# Shaping a nanobody against a DUF4440 domain

The target was a DUF4440 domain-containing protein from Hyphomonadaceae. Its site combined an exposed helix, neighbouring loops and a pocket rich in aromatic side chains. All structures and binding effects described here were model predictions, not experimental findings.

Target sequence: MPDFSDIWDIEKQLWTGPAEEYDRLMAPHCVMVFPLPAGILKREKIIETVKLAPRWDHVEFDSETAVQSGEGTVTLAYVGRCLKDHDTYEAYCSSTYVKSDKGWQIVQHQQTPA

Starting nanobody: QVQLVETGGGLVQAGGSLRLSCAASGNISSIKVMGWFRQAPGKQRELVAAIYSSGSTNYADSVKGRFTISRDNTKGSVYLQMNSLKPEDTAVYYCAALTGHIFRSSDLYWGRGTQVTVSS

Predicted structure:
């Protein structure tokens, strides 16, 4: 079975890491879909939001599934469970990555709150 | 819904000081973090300072020790005291507020910006 551990590491970095990681790890035409009121966000607004927002202290993934389509596209599906101080959050998530000269970059993410 | 209005920008000589103010109105109880960004011509907008509902603060490395963010929760106001200003601090400064949390029902609000120009 292919080992997607590097892509799963990137996924965790996008939940907990600083905005500089987003600038490097997002493809130019990334779109993300969040629960309202955020809704559908594109690259610039994603980065600006992450720059201001406190980052999750910890994230755990469960029910991890990865599907590769050809050599250059991987879709992740998982349950994310996040913690910041006493604030917790759980969502069913998907993310799509494409391979570029800079490595794997995210092009799509979506959350369905549990 | 949150509205943000910045004041306090202007022209100042290098080594001088300015104090920026941002007044928030509307549903200010929903705000989890407020902060200041700046954008110089031809550059990306960058975070300068943030202050969280906990009272914790965060500063860009380039302004640590020179800038101080503070707030008055009763008025929904945030302030940026800028000391020892340098020509590279020249930019439009934007107040920003975030309700909720990223990856969980957050929304990001911006002010219209205030120009800060630091002459040598």
């Amino acid at each position: 079975m292919p080992d997607f551990s590097d892509i799963w590491d990137i996924e965790k970095q996008l939940w907990t890491g600083p905005a500089e990681e987003y600038d490097r790890l997002m493809a130019p035409h990334c779109v993300m879909v969040f629960p309202l009121p955020a809704g559908i966000l594109k690259r610039e607004k994603i980065i600006e939001t992450v720059k201001l927002a406190p980052r999750w202290d910890h994230v755990e993934f469960d029910s991890e599934t990865a599907v590769q389509s050809g050599e250059g596209t991987v879709t992740l599906a998982y349950v994310g469970r996040c913690l910041k101080d006493h604030d917790t959050y759980e969502a069913y998530c998907s993310s799509t990555y494409v391979k570029s000269d800079k490595g794997w970059q995210i092009v799509q993410h979506q959350q369905t709150p549990a | 819904q949150v509205q943000l209005v910045e004041t306090g920008g202007g022209l100042v000589q290098a080594g001088g000081s300015l104090r920026l103010s941002c007044a928030a109105s509307g549903n200010i109880s929903s705000i989890k973090v407020m902060g200041w960004f700046r954008q110089a011509p031809g550059k990306q907008r960058e975070l300068v300072a943030a202050i969280y509902s906990s009272g914790s603060t965060n500063y860009a490395d380039s302004v640590k020790g020179r800038f101080t963010i503070s707030r008055d929760n009763t008025k929904g106001s945030v302030y940026l005291q800028m000391n020892s200003l340098k020509p590279e601090d020249t930019a439009v400064y934007y107040c920003a507020a975030l309700t909720g949390h990223i990856f969980r029902s957050s929304d990001l609000y911006w002010g219209r910006g205030t120009q800060v120009t630091v002459s040598s």

Numbering ran sequentially along each chain rather than by an antibody scheme. Every change was made to the binder and judged against the parent sequence, the best design up to that point.

## CDR3 and the aromatic pocket

The first trial combined V to Y at position 33 with F to T at position 103, and the predicted result was a loss of binding. Binder V33 had touched target L52, while binder F103 lay among target L14, W15, Y22, F34, H109 and Q111. The variant could not be placed reliably, perhaps because small, polar threonine suited that pocket poorly.

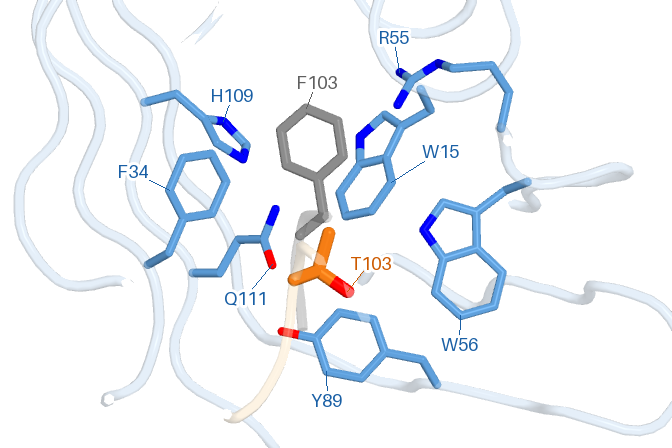
F to T at position 103 near target W15, F34 and Q111, with the old side chain gray, the new one orange and target residues blue. Dashes in these pictures mark polar contacts in a single prediction; the text goes by what most predictions agree on, which may be fewer bonds.

Introducing M to F at position 34, A to F at 97, S to M at 105 and D to Y at 107 gave a predicted decline. Binder S105 had hydrogen-bonded to the backbone of target L36, and binder D107 had rested on target P37. The new pose was uncertain, so no single change could be blamed.

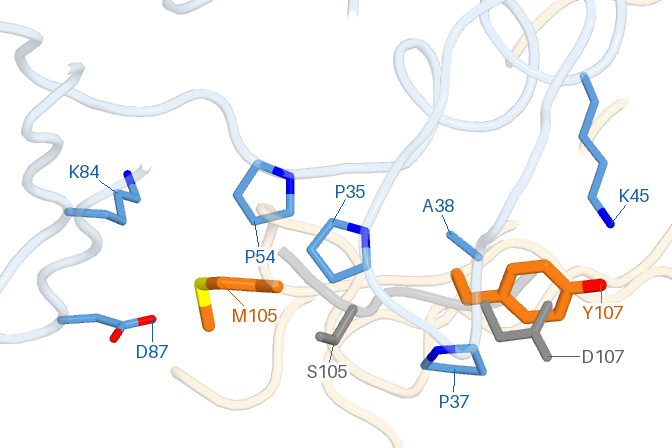
S to M at position 105 and D to Y at 107, overlaid on the parent's pose near target P35, P37 and A38.

The variant with G to F at position 35 and D to E at 107 was modelled as much the weaker binder, with no dependable pose. Binder G35 had only grazed target L52, but there may have been no room for a ring.

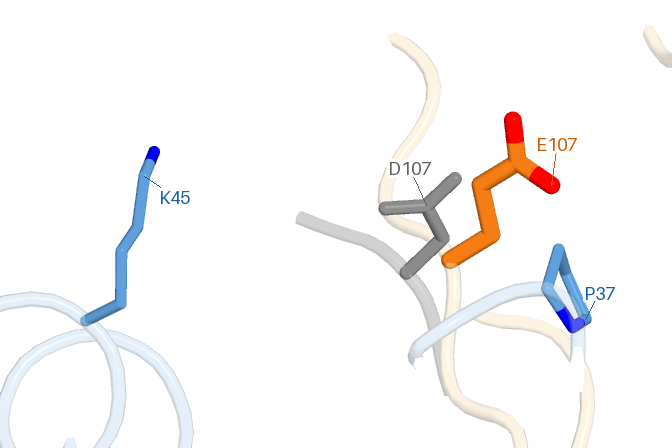
D to E at position 107 beside target P37 and K45.

For V to I at position 33, Y to G at 52, F to S at 103 and L to E at 108, the computed effect was a large decrease in binding. No clear pose emerged. Serine removed the pocket-filling ring, and glutamate put an acid where leucine had touched target E48, both plausible costs.

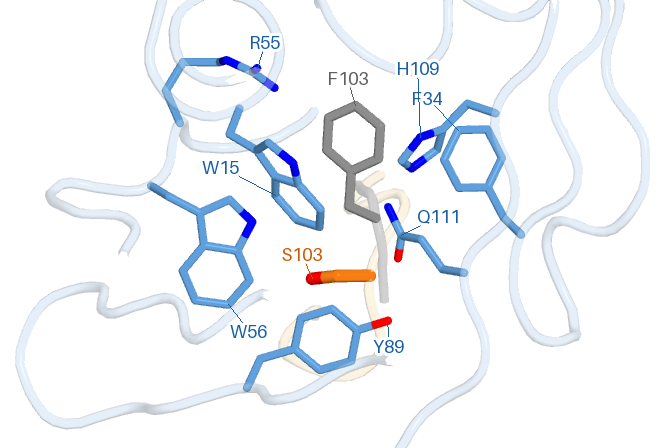
F to S at position 103 near target W15, F34 and H109.

After F to M at position 103 and L to Y at 108, the binder was expected to bind far more loosely, and its placement was unresolved. Flexible methionine may have been a poor substitute for a flat ring, although the tyrosine could also have been responsible.

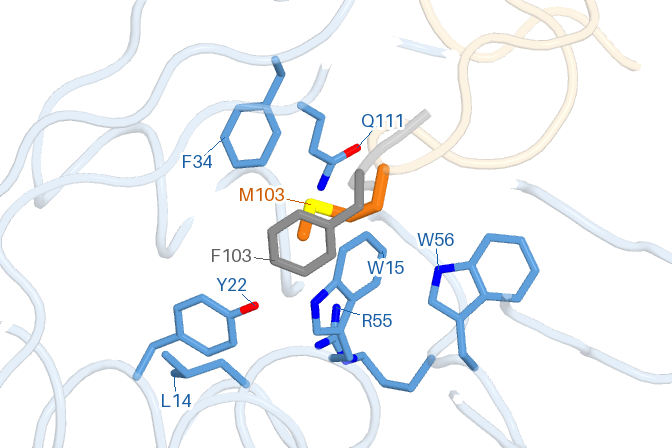
F to M at position 103 near target L14, W15 and Y22.

## The helix face and adjoining loops

Y to V at position 52 with A to W at 97 was predicted to weaken binding greatly. Both original residues had only brushed target L52, the tyrosine also P54. Such light contacts did not explain the loss of a reliable pose, though tryptophan may have crowded the nanobody's own fold.

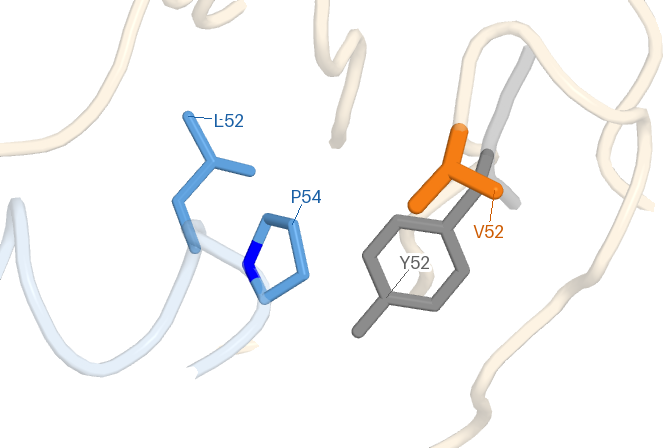
Y to V at position 52 beside target L52 and P54.

When the binder took on H to T at position 101, R to W at 104, S to I at 106 and L to Q at 108, the result was a large predicted loss. The parent's H101 had hydrogen-bonded to the backbone of target P54, and its R104 had paired with target D87. Without a credible new pose, the contributions could not be separated.

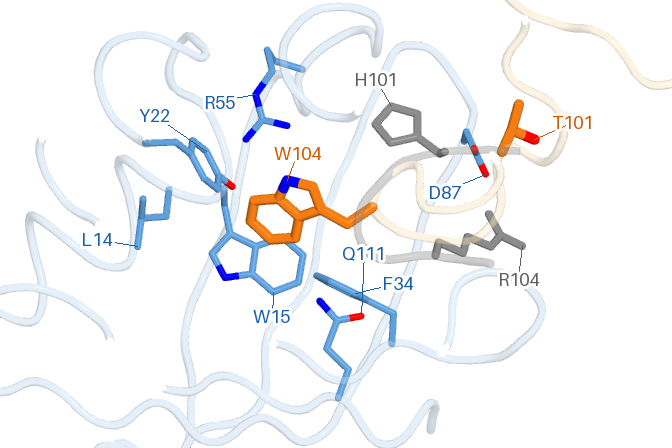
R to W at position 104 and H to T at 101, overlaid on the parent's pose near target W15, R55 and D87.

Introducing S to T at position 106 and L to N at 108 brought a steep computed decline and no settled pose. Binder S106 had bonded backbone to backbone with target A38, which threonine could in principle also do. Losing leucine's packing against target E48 and T49 seemed the likelier cause.

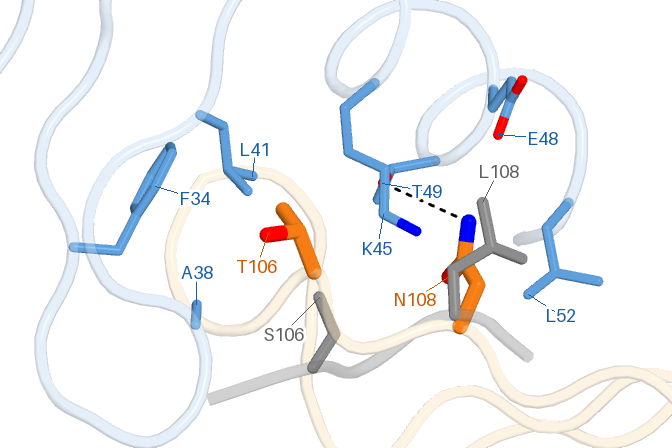
L to N at position 108 and S to T at 106 near target A38, E48 and T49.

The variant with N to K at position 58 and I to P at 102 was the stronger binder in prediction and became the parent sequence. Asparagine had made no lasting contact, whereas lysine hydrogen-bonded to the backbone of target K51. Proline lost isoleucine's contact with target V50 but kept T49, A53 and the backbone bond to W56, and may have stiffened CDR3. Binder Y52 also gained a bond to the backbone of target L52, while binder H101 stopped packing against target P54.

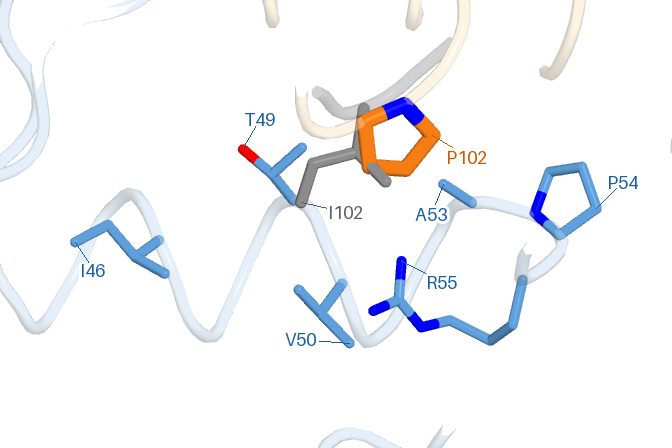
I to P at position 102 near target T49, V50 and A53.

For G to L at position 35 and F to R at 103, the predicted effect was a large decrease, with no trustworthy pose. Binder F103 had now been lying against target W15, Y22, M32 and F34, where burying a charge would probably be costly.

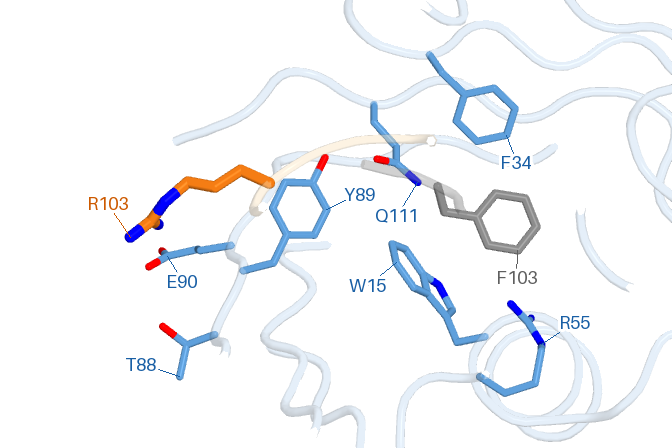
F to R at position 103, overlaid on the parent's pose near target W15, F34 and Y89.

After G to R at position 35, Y to T at 52, P to V at 102 and R to L at 104, modelled binding was far looser. The parent's contacts with target L52, P54, W56 and Y89 gave way to an uncertain placement. Crowding at position 35 was again one possible reason.

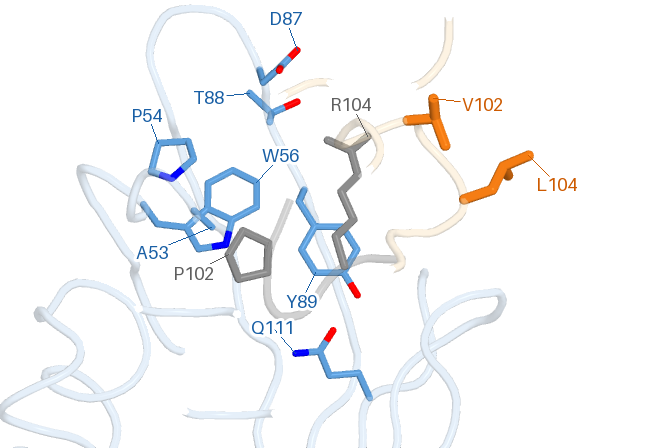
R to L at position 104 and P to V at 102, overlaid on the parent's pose near target A53, W56 and Y89.

A to R at position 97, L to N at 98, F to I at 103 and L to M at 108 were together predicted to weaken binding severely. The variant, which had no reliable pose, lacked both the pocket ring and the leucine that had rested on target A53.

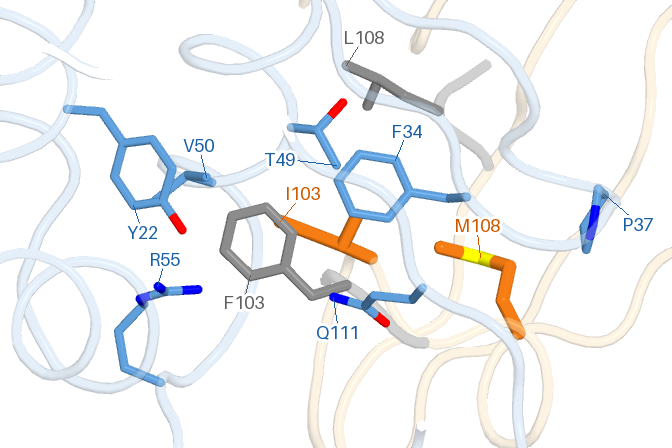
F to I at position 103 and L to M at 108 near target Y22, F34 and T49.

## CDR contacts around the pocket rim

With Y to K at position 52 and S to T at 106, the computed result was a loss of binding. Lysine still touched target P54 but lost tyrosine's bond to the L52 backbone and approached target K84, probably causing repulsion. Threonine traded the backbone bond with target A38 for packing on T49.

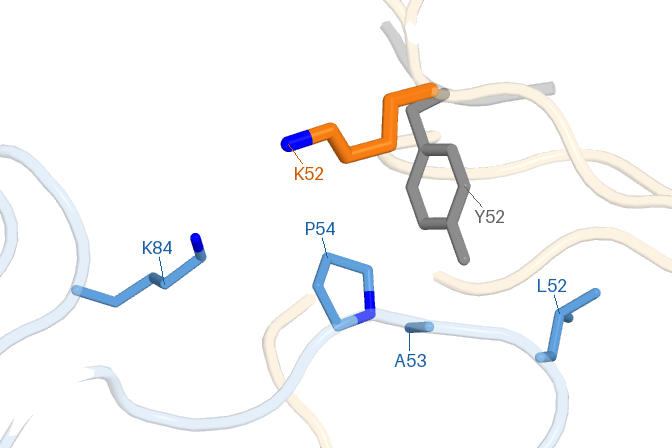
Y to K at position 52 near target L52, P54 and K84.

Introducing G to D at position 35, A to I at 50, L to S at 98 and L to G at 108 produced a sharp predicted decline and an indeterminate pose. The leucines had touched target A53, K45 and E48, so their removal plausibly stripped packing from the helix face.

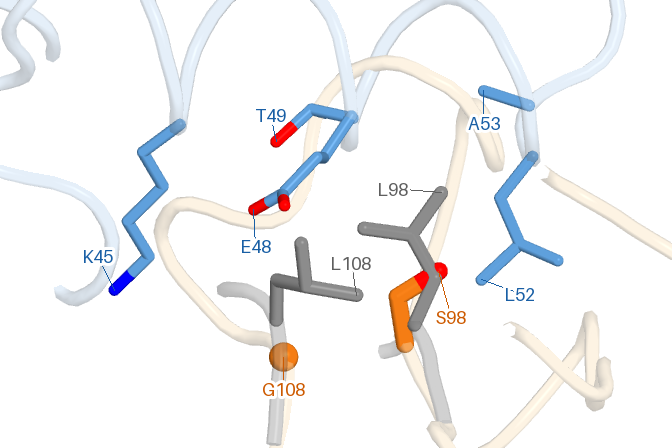
L to G at position 108 and L to S at 98, overlaid on the parent's pose near target K45, E48 and A53.

The variant with R to G at position 104 and S to P at 105 was modelled as much the stronger binder and became the parent sequence. Arginine had lain against target W56 and Y89, whereas glycine made only glancing contacts. Proline packed on target Y89, where serine had touched P35, and binder K32 gained a salt bridge with target D87. Although binder Y52 lost its hydrogen bond, the glycine and proline pair may have formed a better-fitting turn beside F103.

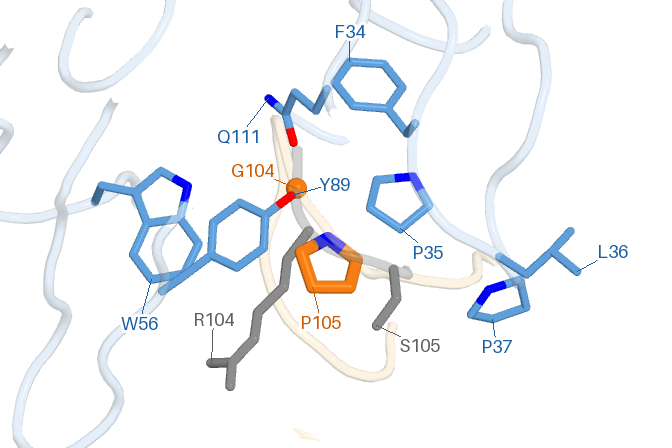
R to G at position 104 and S to P at 105 near target P35, W56 and Y89.

For K to H at position 32 and P to T at 102, the expected effect on binding was a large decrease. Histidine lost the salt bridge with target D87. Threonine kept the backbone bond to target W56 and exchanged contact with V50 for R55. The missing charge pair, a looser loop or both may have been responsible.

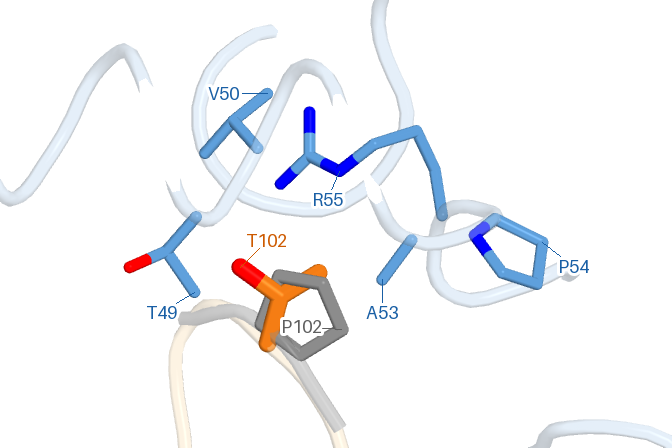
P to T at position 102 near target T49, V50 and R55.

After L to V at position 98 and F to V at 103, predicted binding was far looser and the pose unresolved. Leucine had touched target T49, and valine was probably too short to span the pocket as phenylalanine had.

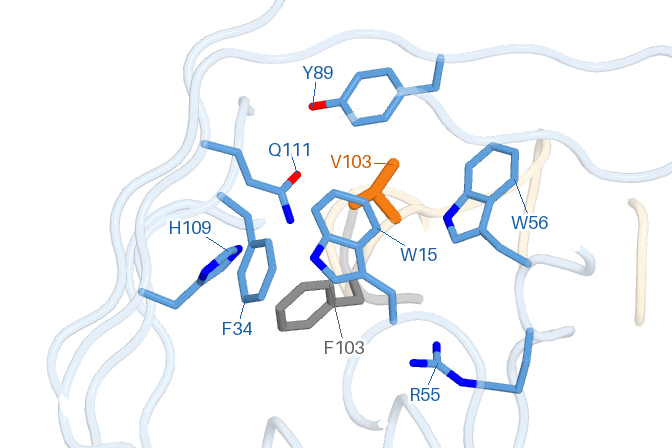
F to V at position 103 near target W15, F34 and H109.

G to Y at position 35 with A to M at 50 was predicted to weaken binding greatly, leaving no dependable pose. Both small residues had sat at the margin of target L52, and larger ones may have obstructed its approach.

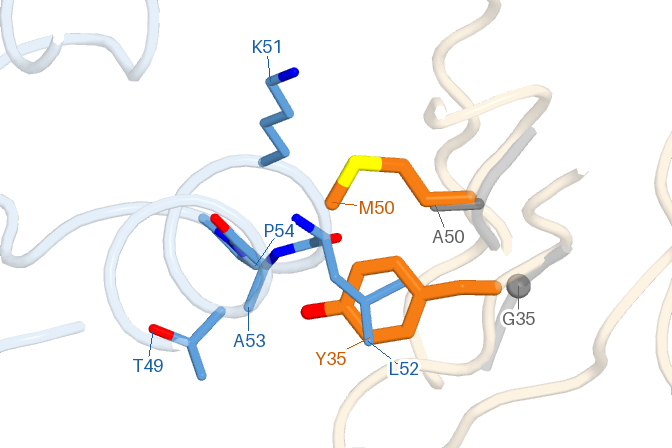
G to Y at position 35 and A to M at 50, overlaid on the parent's pose near target K51, L52 and A53.

When the binder took on V to S at position 33, S to A at 56, T to N at 99 and H to Y at 101, the result was a predicted improvement, and the changes were kept. Serine retained valine's contacts with target L52 and A53 and added a hydrogen bond to the L52 backbone. Tyrosine, like histidine, packed against target W56, K84 and D87 and bonded to D87. Binder positions 56 and 99 made no lasting contact before or after. The new bond and closer packing by binder A50, Y52 and L98 may have helped, but no change was isolated.

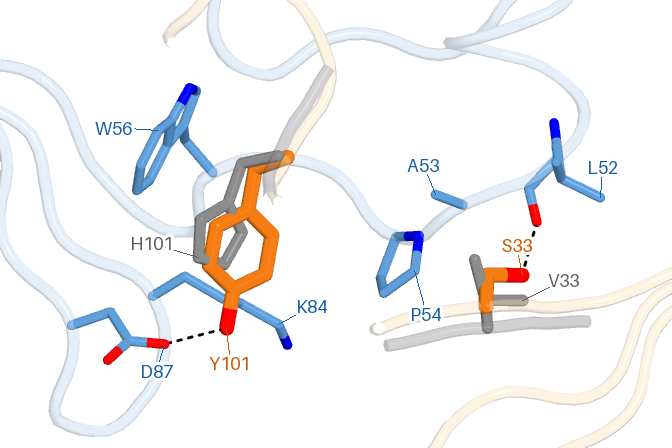
H to Y at position 101 and V to S at 33 near target L52, W56 and D87.

## The interface as a whole

This variant was the best overall, with a confidently modelled interface and far stronger predicted binding than the starting nanobody.

Final sequence: QVQLVETGGGLVQAGGSLRLSCAASGNISSIKSMGWFRQAPGKQRELVAAIYSSGATKYADSVKGRFTISRDNTKGSVYLQMNSLKPEDTAVYYCAALNGYPFGPSDLYWGRGTQVTVSS

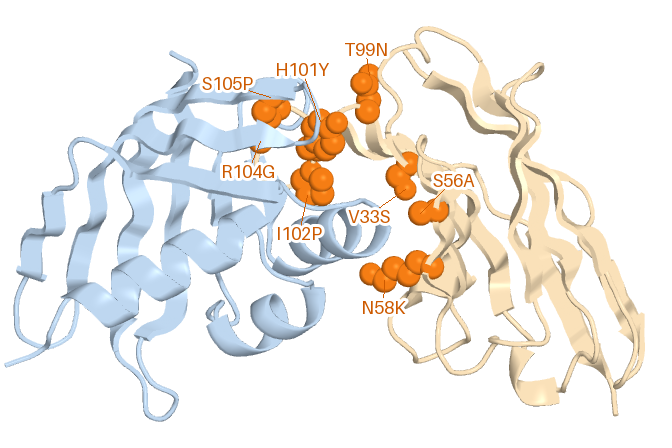
The final complex, with the target pale blue, the binder pale orange and side chains differing from the start as orange spheres.

The predictions favored phenylalanine at binder position 103, against target L14, W15, M32, F34 and H109. Every variant replacing it fared worse, although each carried other changes and none tested another aromatic residue. Around it they favored P102, G104 and P105, with binder backbone bonds to target W56 and A38. Target D87 suited a positive charge at binder position 32 and a hydrogen-bonding ring at 101.

Along the helix, the favored design had leucines at 98 and 108 against target T49, framework R45 paired with target E48, and binder S33 and K58 bonding to the target backbone. The predictions argued against enlarging binder G35, A50 or A97 near target L52, placing a positive charge close to target K84, or putting small or charged side chains into the aromatic pocket.